A tryptophan at the start of a helix was the most distinctive residue of the site studied on the target, a VapC45 PIN-like domain-containing protein from Actinomycetes. Aliphatic and charged side chains surrounded its broad indole ring, which can both bury against carbon and donate a hydrogen bond.

Target sequence: MSERPAEVRFYVDQDLLGLAKILVQVRSDVTYPGDPGGVLHRQRRPASPIRAGARDVDWIPVVAERGWLVLSRDQQIQFTYAELTAVRDSGTRMVRLSGEAGKRKWTQLEAVMTQWRKIEQLLTEEGPLLVRATHTAFSQVDIESEIARLESGRRRPRG

Starting sequence of the 63-residue helical minibinder: QTLSEKIKEFFKNPGFDYDDYLAQKKKIKEDDDDDIDEDELDEKADKIMKKKYPKFYKDVFEQ

Computed backbone of the complex, before any changes:
């Protein structure tokens, strides 16, 4: 046989689409929204079941069912309550490129390549996991502590 | 392990010299504009480096 099915392990979010298109040229285990699939080194990566432009409500259940580790970025410094609870409730494992690492295609690629061994090691961990990554840092977020902190701030106003 | 060595490992020795890329960015920054935008710097560097490493740019960035 000239092809074998690829085992997809990573899902790259819409905000990192440029990075996703680079990664699929050199790896068969990465997918992204709207990915038409392809063949690399005799391994066939299937078309993504997640359409381009899919909203969080649409893609999170699919990624969670497939057990894919998410690569994402956020232009905001802080995680929102909605983001934290979505990761906790879905059991998703996510690495978020932050700061300079998330800004440009080259800095995204440099950060991923620098941290690749640590990203790959997360595949042996059970979710929920949320990691903030840069070129020099790879820090797990304490999801429950952050949710509790935000829930404290959401107490009813005095009066 | 240097970032250049990590790039070679990740791309399986792509025939691209990352140190050359960084040197080109430094040269553009020194020659053109003290306040060049990082996106513009990347674009200018990529134009030059695409001519030097056409196979790498085709394999990695075109598709």
């Amino acid at each position: 046989m000239s092809e074998r099915p690829a085992e997809v392990r990573f899902y790259v979010d819409q905000d990192l689409l440029g990075l996703a298109k680079i990664l699929v040229q050199v790896r068969s285990d990465v997918t992204y929204p709207g990915d038409p699939g392809g063949v690399l080194h005799r391994q066939r990566r299937p078309a993504s079941p997640i359409r381009a432009g899919a909203r969080d409500v649409d893609w999170i259940p699919v990624v969670a069912e497939r057990g894919w580790l998410v690569l994402s970025r956020d232009q905001q410094i802080q995680f929102t309550y909605a983001e934290l609870t979505a990761v906790r409730d879905s059991g998703t494992r996510m690495v978020r490129l932050s700061g300079e690492a998330g800004k440009r295609k080259w800095t995204q690629l440099e950060a991923v390549m620098t941290q690749w061994r640590k990203i790959e090691q997360l595949l042996t961990e059970e979710g929920p996991l949320l990691v903030r990554a840069t070129h020099t840092a790879f820090s797990q977020v304490d999801i429950e502590s952050e949710i509790a902190r935000l829930e404290s701030g959401r107490r009813r106003p005095r009066g | 392990q240097t970032l250049s060595e990590k790039i070679k490992e990740f791309f399986k020795n792509p025939g691209f010299d990352y140190d050359d890329y960084l040197a080109q960015k430094k040269k553009i920054k020194e020659d053109d504009d003290d306040d060049i935008d990082e996106d513009e710097l990347d674009e200018k560097a990529d134009k030059i480096m695409k001519k030097k490493y056409p196979k790498f740019y085709k394999d990695v960035f075109e598709q």

All structures and effects on binding described here were computed, and none was measured. Mutations were made only in the binder, and each mutant was compared with the parent sequence, the best design up to that point.

## Mutant 1

Phe16→Met + Lys52→Arg + Phe61→Met was predicted to weaken binding. Both phenylalanines had rested against target Trp106, and Phe61 also against target Ile22 and Lys105, whereas Lys52 had no stable partner. The mutant could not be placed reliably. Removing both rings at once may have left the indole poorly supported.

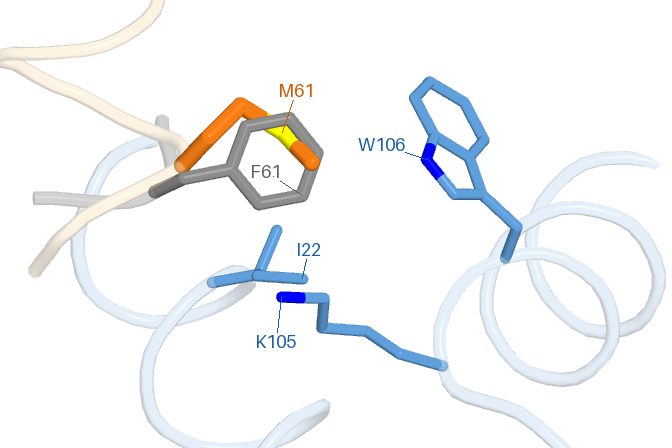
Phe61→Met overlaid on the parent pose by target Ile22, Lys105 and Trp106, with the old side chain gray, the new orange and target residues blue. These views use one predicted model apiece and draw its polar contacts as dashes; the text follows the consensus of the predictions, so the two can differ.

## Mutant 2

Lys12→Arg + Glu38→Arg + Asp59→Glu was strongly disfavored by the calculation. The original residues had only grazed target His41, Arg104 and Gln25, respectively. No dependable complex emerged, and such marginal contacts explained little, although the charge reversal at position 38 may have repelled target Arg104.

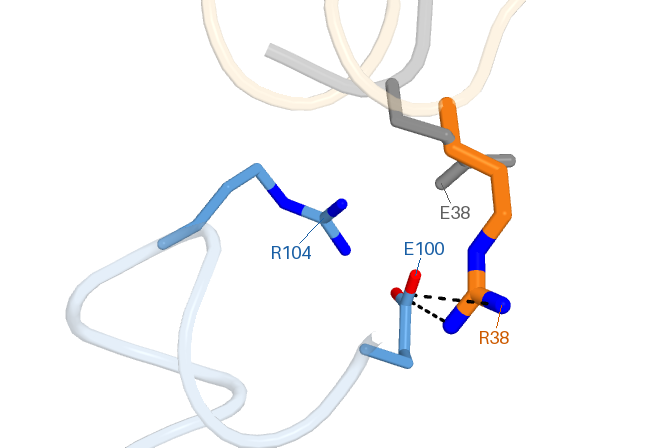
Glu38→Arg with target Glu100 and Arg104.

## Mutant 3

Phe10→Leu + Phe11→Ile + Asp39→Glu gave a poorer predicted binder. Phe10 had covered target Leu23, Val26, Arg27 and Met113, and Phe11 target Ile22 and Leu109; Asp39 was peripheral. The binding mode became uncertain, perhaps because smaller aliphatic groups could not span this largely nonpolar surface.

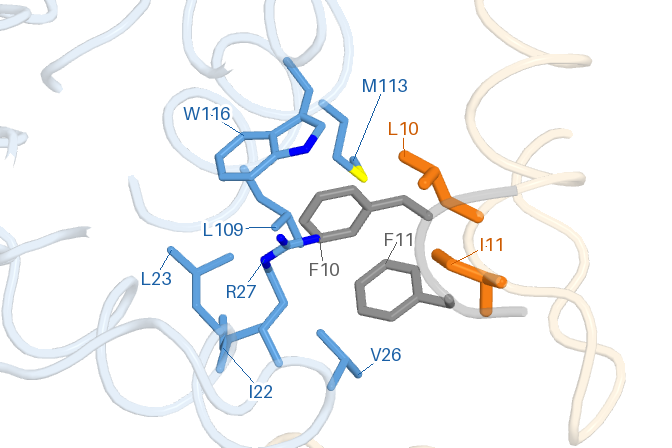
Phe10→Leu + Phe11→Ile overlaid on the parent pose near target Ile22, Val26, Leu109 and Met113.

## Mutant 4

Lys12→Asp + Tyr21→Arg + Phe56→Leu was far less likely to bind, by the model. Tyr21 and Phe56 had both lain against target Trp106, while Lys12 sat at the margin. No convincing pose remained. Exchanging these rings for a charged chain and a smaller hydrophobe plausibly disrupted the tryptophan's enclosure.

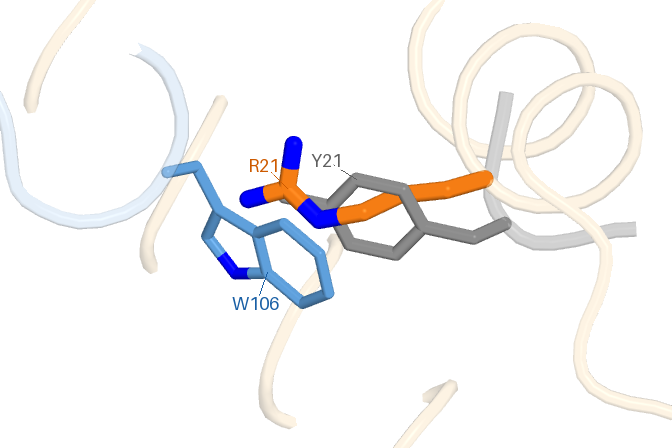
Tyr21→Arg overlaid on the parent pose beside target Trp106.

## Mutant 5

Asp42→Asn + Asp46→Glu was predicted to be highly deleterious. In the binder's third helix, Asp42 had formed a salt bridge with target Arg104, and Asp46 a hydrogen bond with target Trp106. Neutralizing one and lengthening the other may have upset this polar anchor, but the mutant yielded no trustworthy structure to inspect.

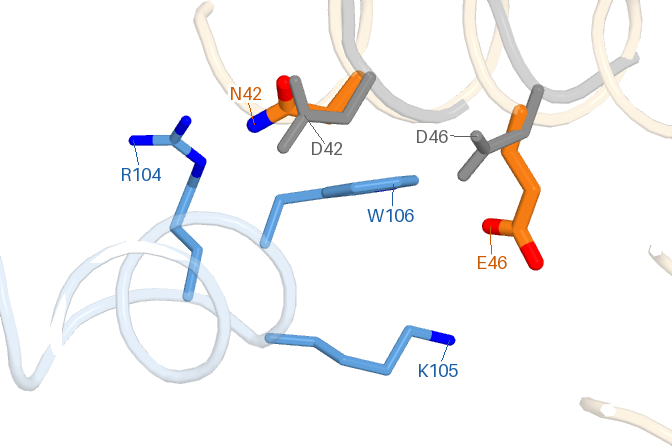
Asp42→Asn + Asp46→Glu overlaid on the parent pose by target Arg104, Lys105 and Trp106.

## Mutant 6

Leu3→Ala + Lys12→Met + Asp46→Glu produced a much poorer predicted binder, again without a settled pose. Leu3 had merely brushed target Glu110 and Thr114, and Lys12 target His41. Suspicion therefore fell on Asp46, the only one with a firm interaction, since glutamate's extra methylene could displace the carboxylate from target Trp106.

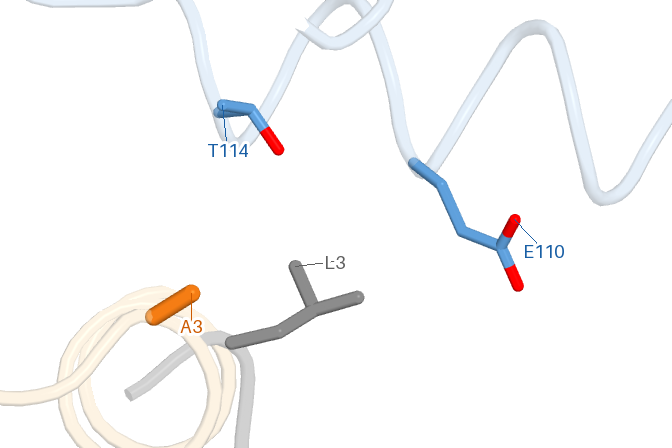
Leu3→Ala overlaid on the parent pose near target Glu110 and Thr114.

## Mutant 7

Asp39→Ser + Phe61→Met was favored by the calculation and became the parent sequence. Met61, in the binder's last helix, kept contact with target Ile22 and Trp106 and added a backbone hydrogen bond with target Lys105, while Ser39 stayed peripheral. Binder Leu3 and Asp42 gained packing on target Thr114 and Trp106, respectively, although binder Val60 left target Ile22.

Methionine's flexibility may have let the helix settle more closely. Since Phe61→Met had also appeared in mutant 1, its value evidently depended on the accompanying mutations.

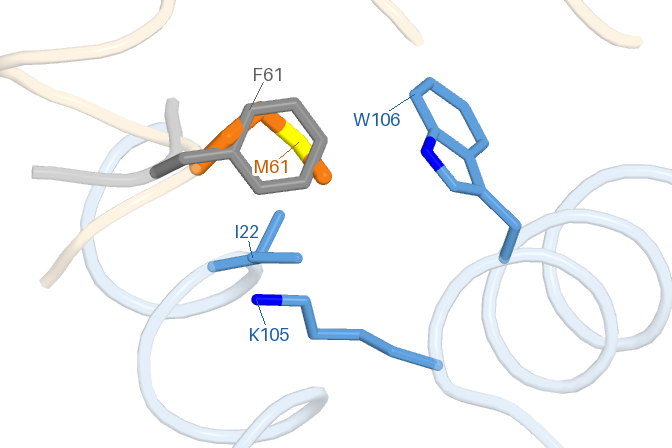
Phe61→Met with target Ile22, Lys105 and Trp106.

## Mutant 8

Ser4→Leu + Ile7→Val + Phe10→Tyr was predicted to strengthen binding and was carried forward. All three lay in the first helix, and the pose shifted. Leu4 reached target Met113, where serine had made no lasting contact, and Val7 touched target Leu109 as well as Met113. Position 10 moved from target Leu23, Arg27, Met113 and Trp116 to target Gln25 and Val26, a more polar edge suited to tyrosine.

Binder Leu3 left target Thr114 for target Leu23, Arg27 and Val112, while binder Tyr18 lost its hold on target Glu110. Better nonpolar packing along the helix probably outweighed that loss, though no single mutation could be credited.

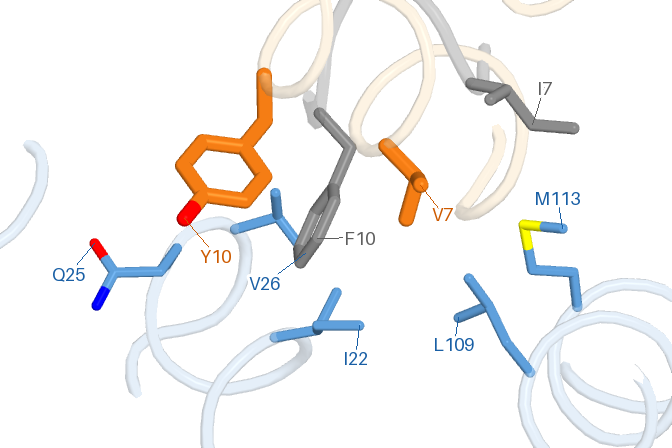
Phe10→Tyr + Ile7→Val, with the old binder overlaid on the new pose, near target Gln25, Val26, Leu109 and Met113.

## Mutant 9

Tyr21→Ile + Met61→Tyr was much less likely to bind, by the model, and its placement was unresolved. Both original residues had flanked target Trp106, with Met61 also engaging target Lys105. Isoleucine may have covered too little of the indole, or a rigid ring may have fitted poorly at position 61.

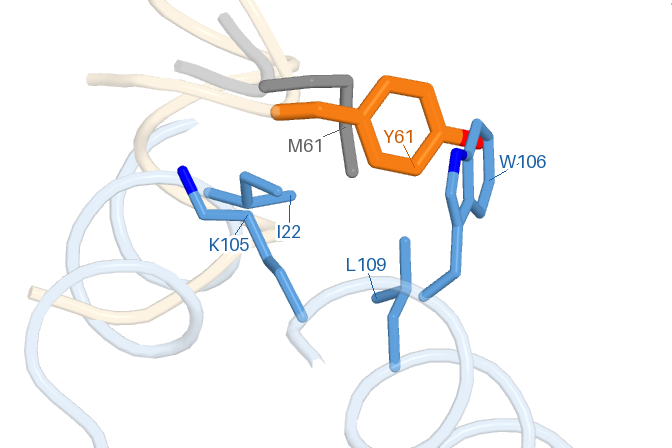
Met61→Tyr overlaid on the parent pose near target Ile22, Lys105, Trp106 and Leu109.

## Mutant 10

Glu38→Gln + Glu43→Asp + Phe56→Tyr was heavily disfavored by the calculation and gave no credible complex. Glu38 had sat near the like-charged target Glu110, so neutralizing it might have seemed helpful. However, Glu43 had lain along target Arg104 and Phe56 against target Trp106. Shortening the former or adding a hydroxyl to the latter could have cost more.

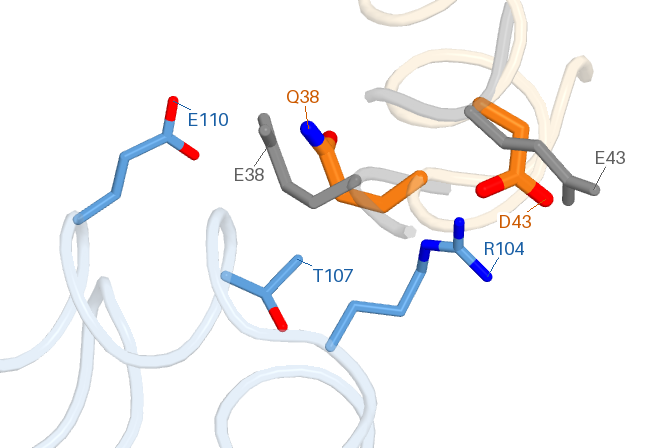
Glu38→Gln + Glu43→Asp overlaid on the parent pose near target Arg104, Thr107 and Glu110.

## Mutant 11

Leu4→Ser + Phe16→Met + Asp42→Phe + Met61→Leu was predicted to weaken binding greatly. Ser4 still touched target Met113, and Met16 and Leu61 target Trp106, but Leu61 no longer packed against target Lys105. Phe42 leaned on target Thr107, giving up aspartate's hydrogen bond to that backbone and its contact with target Trp106. A bulky hydrophobe probably suited this polar spot badly, and serine offered less nonpolar surface than leucine.

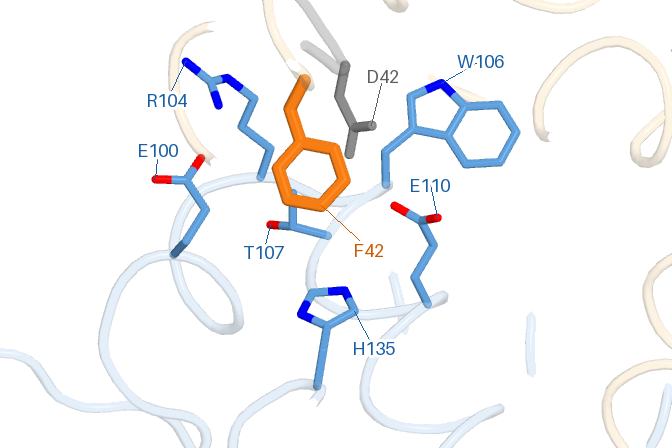
Asp42→Phe with target Glu100, Trp106, Thr107 and Glu110.

## Mutant 12

Asp42→Asn + Asp59→Glu was predicted to be neutral and was not retained. Asn42 donated a hydrogen bond to target Glu100 and removed a repulsion from target Glu110, but surrendered aspartate's contacts with target Trp106 and Thr107. These effects may have cancelled, despite new hydrogen bonds from binder Tyr21 and Tyr57. Position 59 stayed uninvolved.

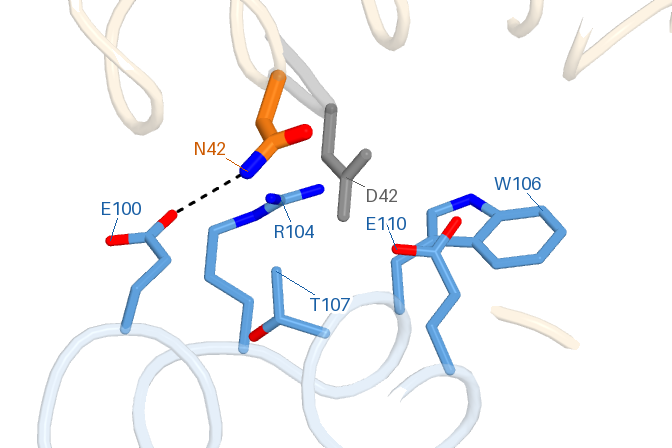
Asp42→Asn with target Glu100, Trp106, Thr107 and Glu110.

## Mutant 13

Tyr18→Phe + Val60→Glu made a far poorer predicted binder with no well-defined pose. Tyr18 had bordered target Trp106. In this parent, Val60 had packed against target Ile22 and made a backbone hydrogen bond with target Lys105. Placing a carboxylate against isoleucine seemed the likelier penalty, although the lost hydroxyl was not tested separately.

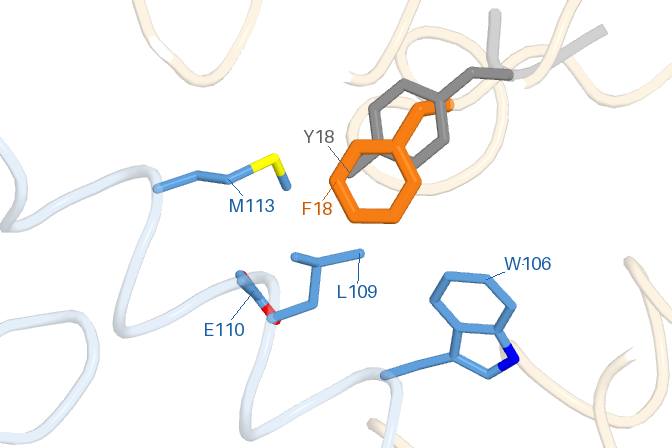
Tyr18→Phe with target Trp106, Leu109, Glu110 and Met113.

## Mutant 14

Tyr57→Pro + Met61→Trp was predicted to be severely deleterious. Position 57 lost its faint contact with target Trp106. Trp61 still met that indole, but left target Lys105 and made its backbone hydrogen bond with target Arg104 instead. Proline, lacking an amide hydrogen, may have distorted the last helix, and tryptophan may have been too large.

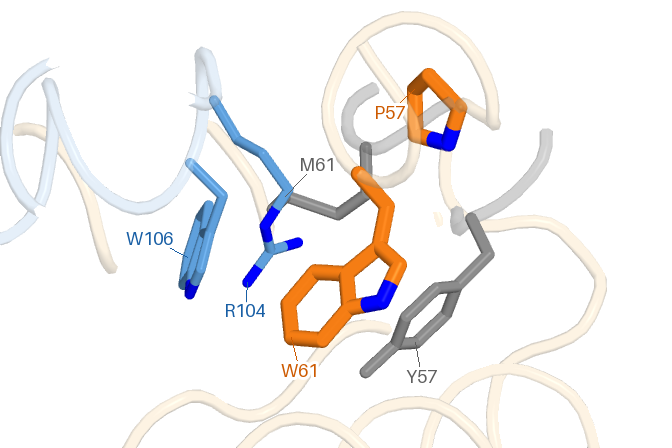
Met61→Trp + Tyr57→Pro, with the old binder overlaid on the new pose, by target Arg104 and Trp106.

## Mutant 15

Asn13→Gln + Glu30→Asp + Asp37→Ser + Asp42→Asn left predicted binding essentially unchanged, so the parent sequence stood. Positions 13 and 30 lay outside the interface. Ser37 shed both a repulsion and a packing contact with target Glu100, and Asn42 again traded its former partners for a hydrogen bond to that glutamate. Relieving like-charge contacts was apparently insufficient.

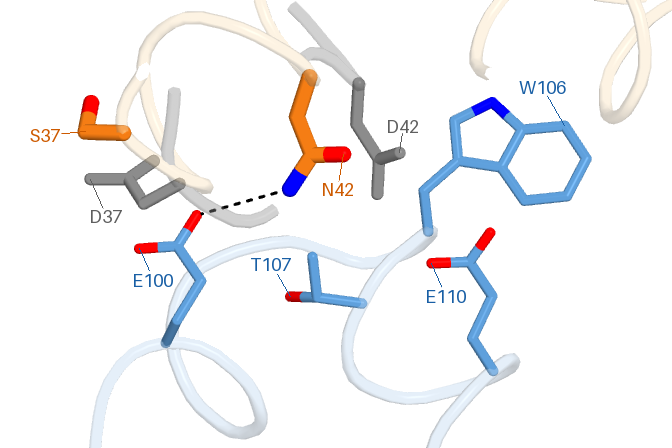
Asp42→Asn + Asp37→Ser with target Glu100, Trp106, Thr107 and Glu110.

## Mutant 16

Leu3→Asn + Phe56→Leu + Met61→Gln + Glu62→Trp was sharply disfavored by the calculation. Leu3 had nestled among target Leu23, Arg27, Val112, Met113 and Trp116, while Phe56 and Met61 had lined target Trp106 and Glu62 had skimmed target Lys105. The mutant could not be positioned with confidence, possibly because both nonpolar patches were eroded together.

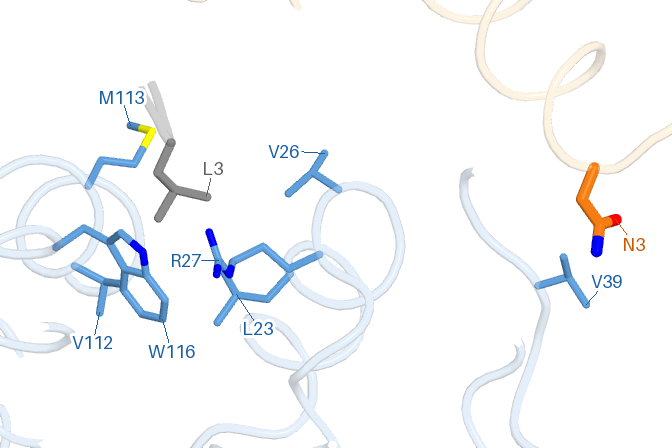
Leu3→Asn overlaid on the parent pose among target Leu23, Arg27, Val112, Met113 and Trp116.

## Mutant 17

Phe16→Ala + Glu30→Asp + Asp32→His + Asp42→Asn was more likely to bind, by the model, and became the new parent sequence. Ala16 relinquished target Trp106, but binder Asp46 and Met49 now packed against it. Asn42 hydrogen-bonded to target Glu100 and touched target Thr107, and repulsions involving binder positions 37, 38 and 42 disappeared. Neither Asp30 nor His32 contacted the target.

Because Asn42 and Asp30 had already appeared without net benefit, the gain probably required Ala16 or His32. Removing the loop's ring may have let the third helix close on the indole.

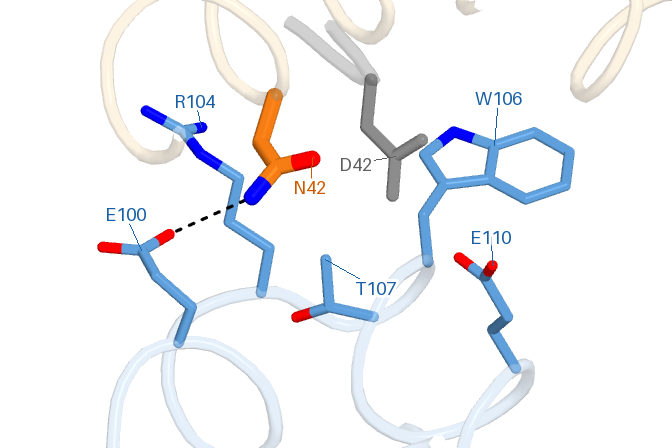
Asp42→Asn with target Glu100, Arg104, Trp106, Thr107 and Glu110.

## Mutant 18

Lys12→Ala + Asp46→Glu was predicted to weaken binding substantially. Glu46 kept aspartate's salt bridge with target Arg104 and its packing on target Trp106, but lost the hydrogen bond to the indole. Binder Phe11 also parted from target Ile22. As in mutants 5 and 6, glutamate seemed too long. Position 12 made no stable contact, yet every mutant altering it had also fared badly, so it could not be dismissed.

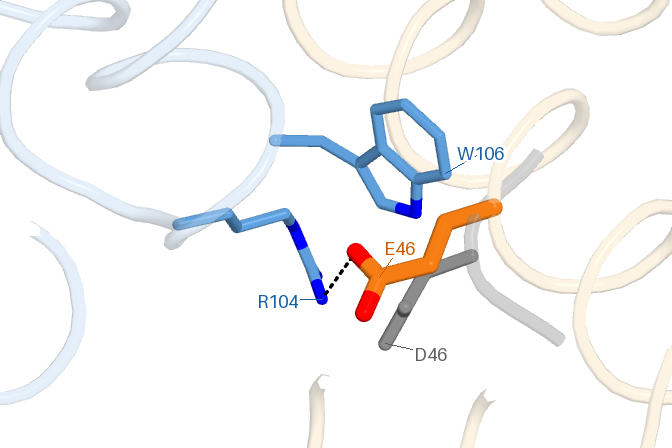
Asp46→Glu with target Arg104 and Trp106.

## Mutant 19

Leu3→Gln + Tyr10→Phe + Leu22→Ala was about as likely to bind as its parent, by the model, and was set aside. Gln3 lost target Leu23 but still lay against target Met113 and Trp116 and added a hydrogen bond to target Arg27. Phe10 kept tyrosine's contacts, and binder Ala22 had no steady partner. Binder Asp46 lost its hydrogen bond to target Trp106 here without net cost, suggesting that this bond alone did not explain mutant 18.

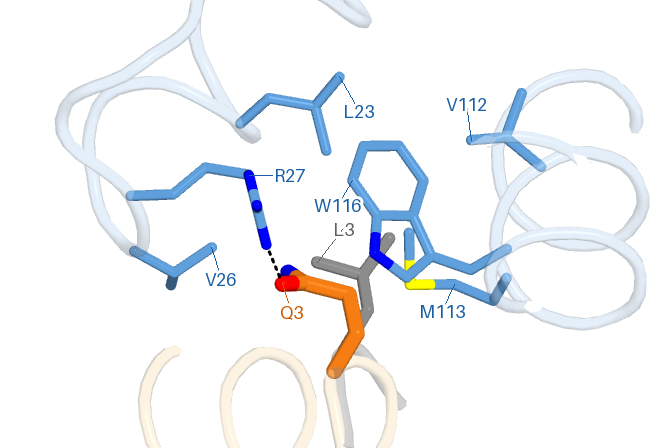
Leu3→Gln with target Leu23, Arg27, Met113 and Trp116.

## The final design and the demands of the site

Mutant 17, which retained the mutations of mutants 7 and 8, was the best design overall. It was a far better predicted binder than the starting design, with a confidently modelled interface.

Final sequence: QTLLEKVKEYFKNPGADYDDYLAQKKKIKDDHDDDIDESELNEKADKIMKKKYPKFYKDVMEQ

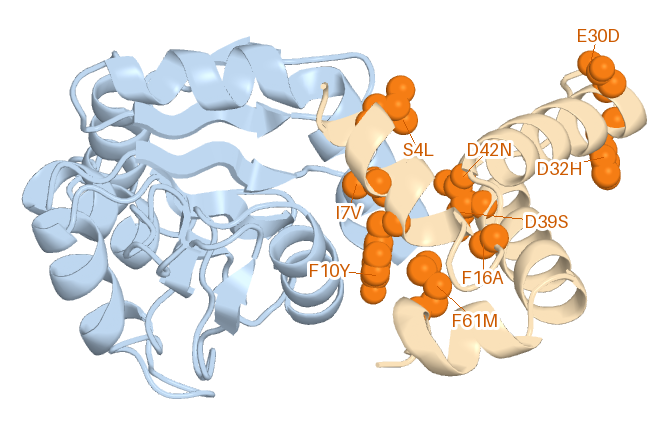
The final complex, with the target pale blue, the binder pale orange and side chains differing from the start as orange spheres.

The predictions favored enclosing target Trp106 with aromatic rings at binder positions 11, 18, 21, 56 and 57 and flexible methionines at 49 and 61; the ring at 16 was dispensable. They also favored a nonpolar first helix against the patch around target Met113, with leucines at binder positions 3 and 4 and valine at 7. Binder position 10 accepted tyrosine or phenylalanine, position 3 tolerated glutamine in one combination, and Val60 covered target Ile22.

At the polar rim, the preferred design placed the short binder Asp46 between target Arg104 and Trp106, binder Asn42 against target Glu100, and binder Lys25 and Tyr21 against target Glu110. The calculations disfavored mutants carrying glutamate at binder position 46 or 60, phenylalanine at 42, proline at 57, or replacements for Lys12, Tyr21, Phe56 or Met61. Because mutations were always tested in groups, these preferences applied most securely to the combinations examined.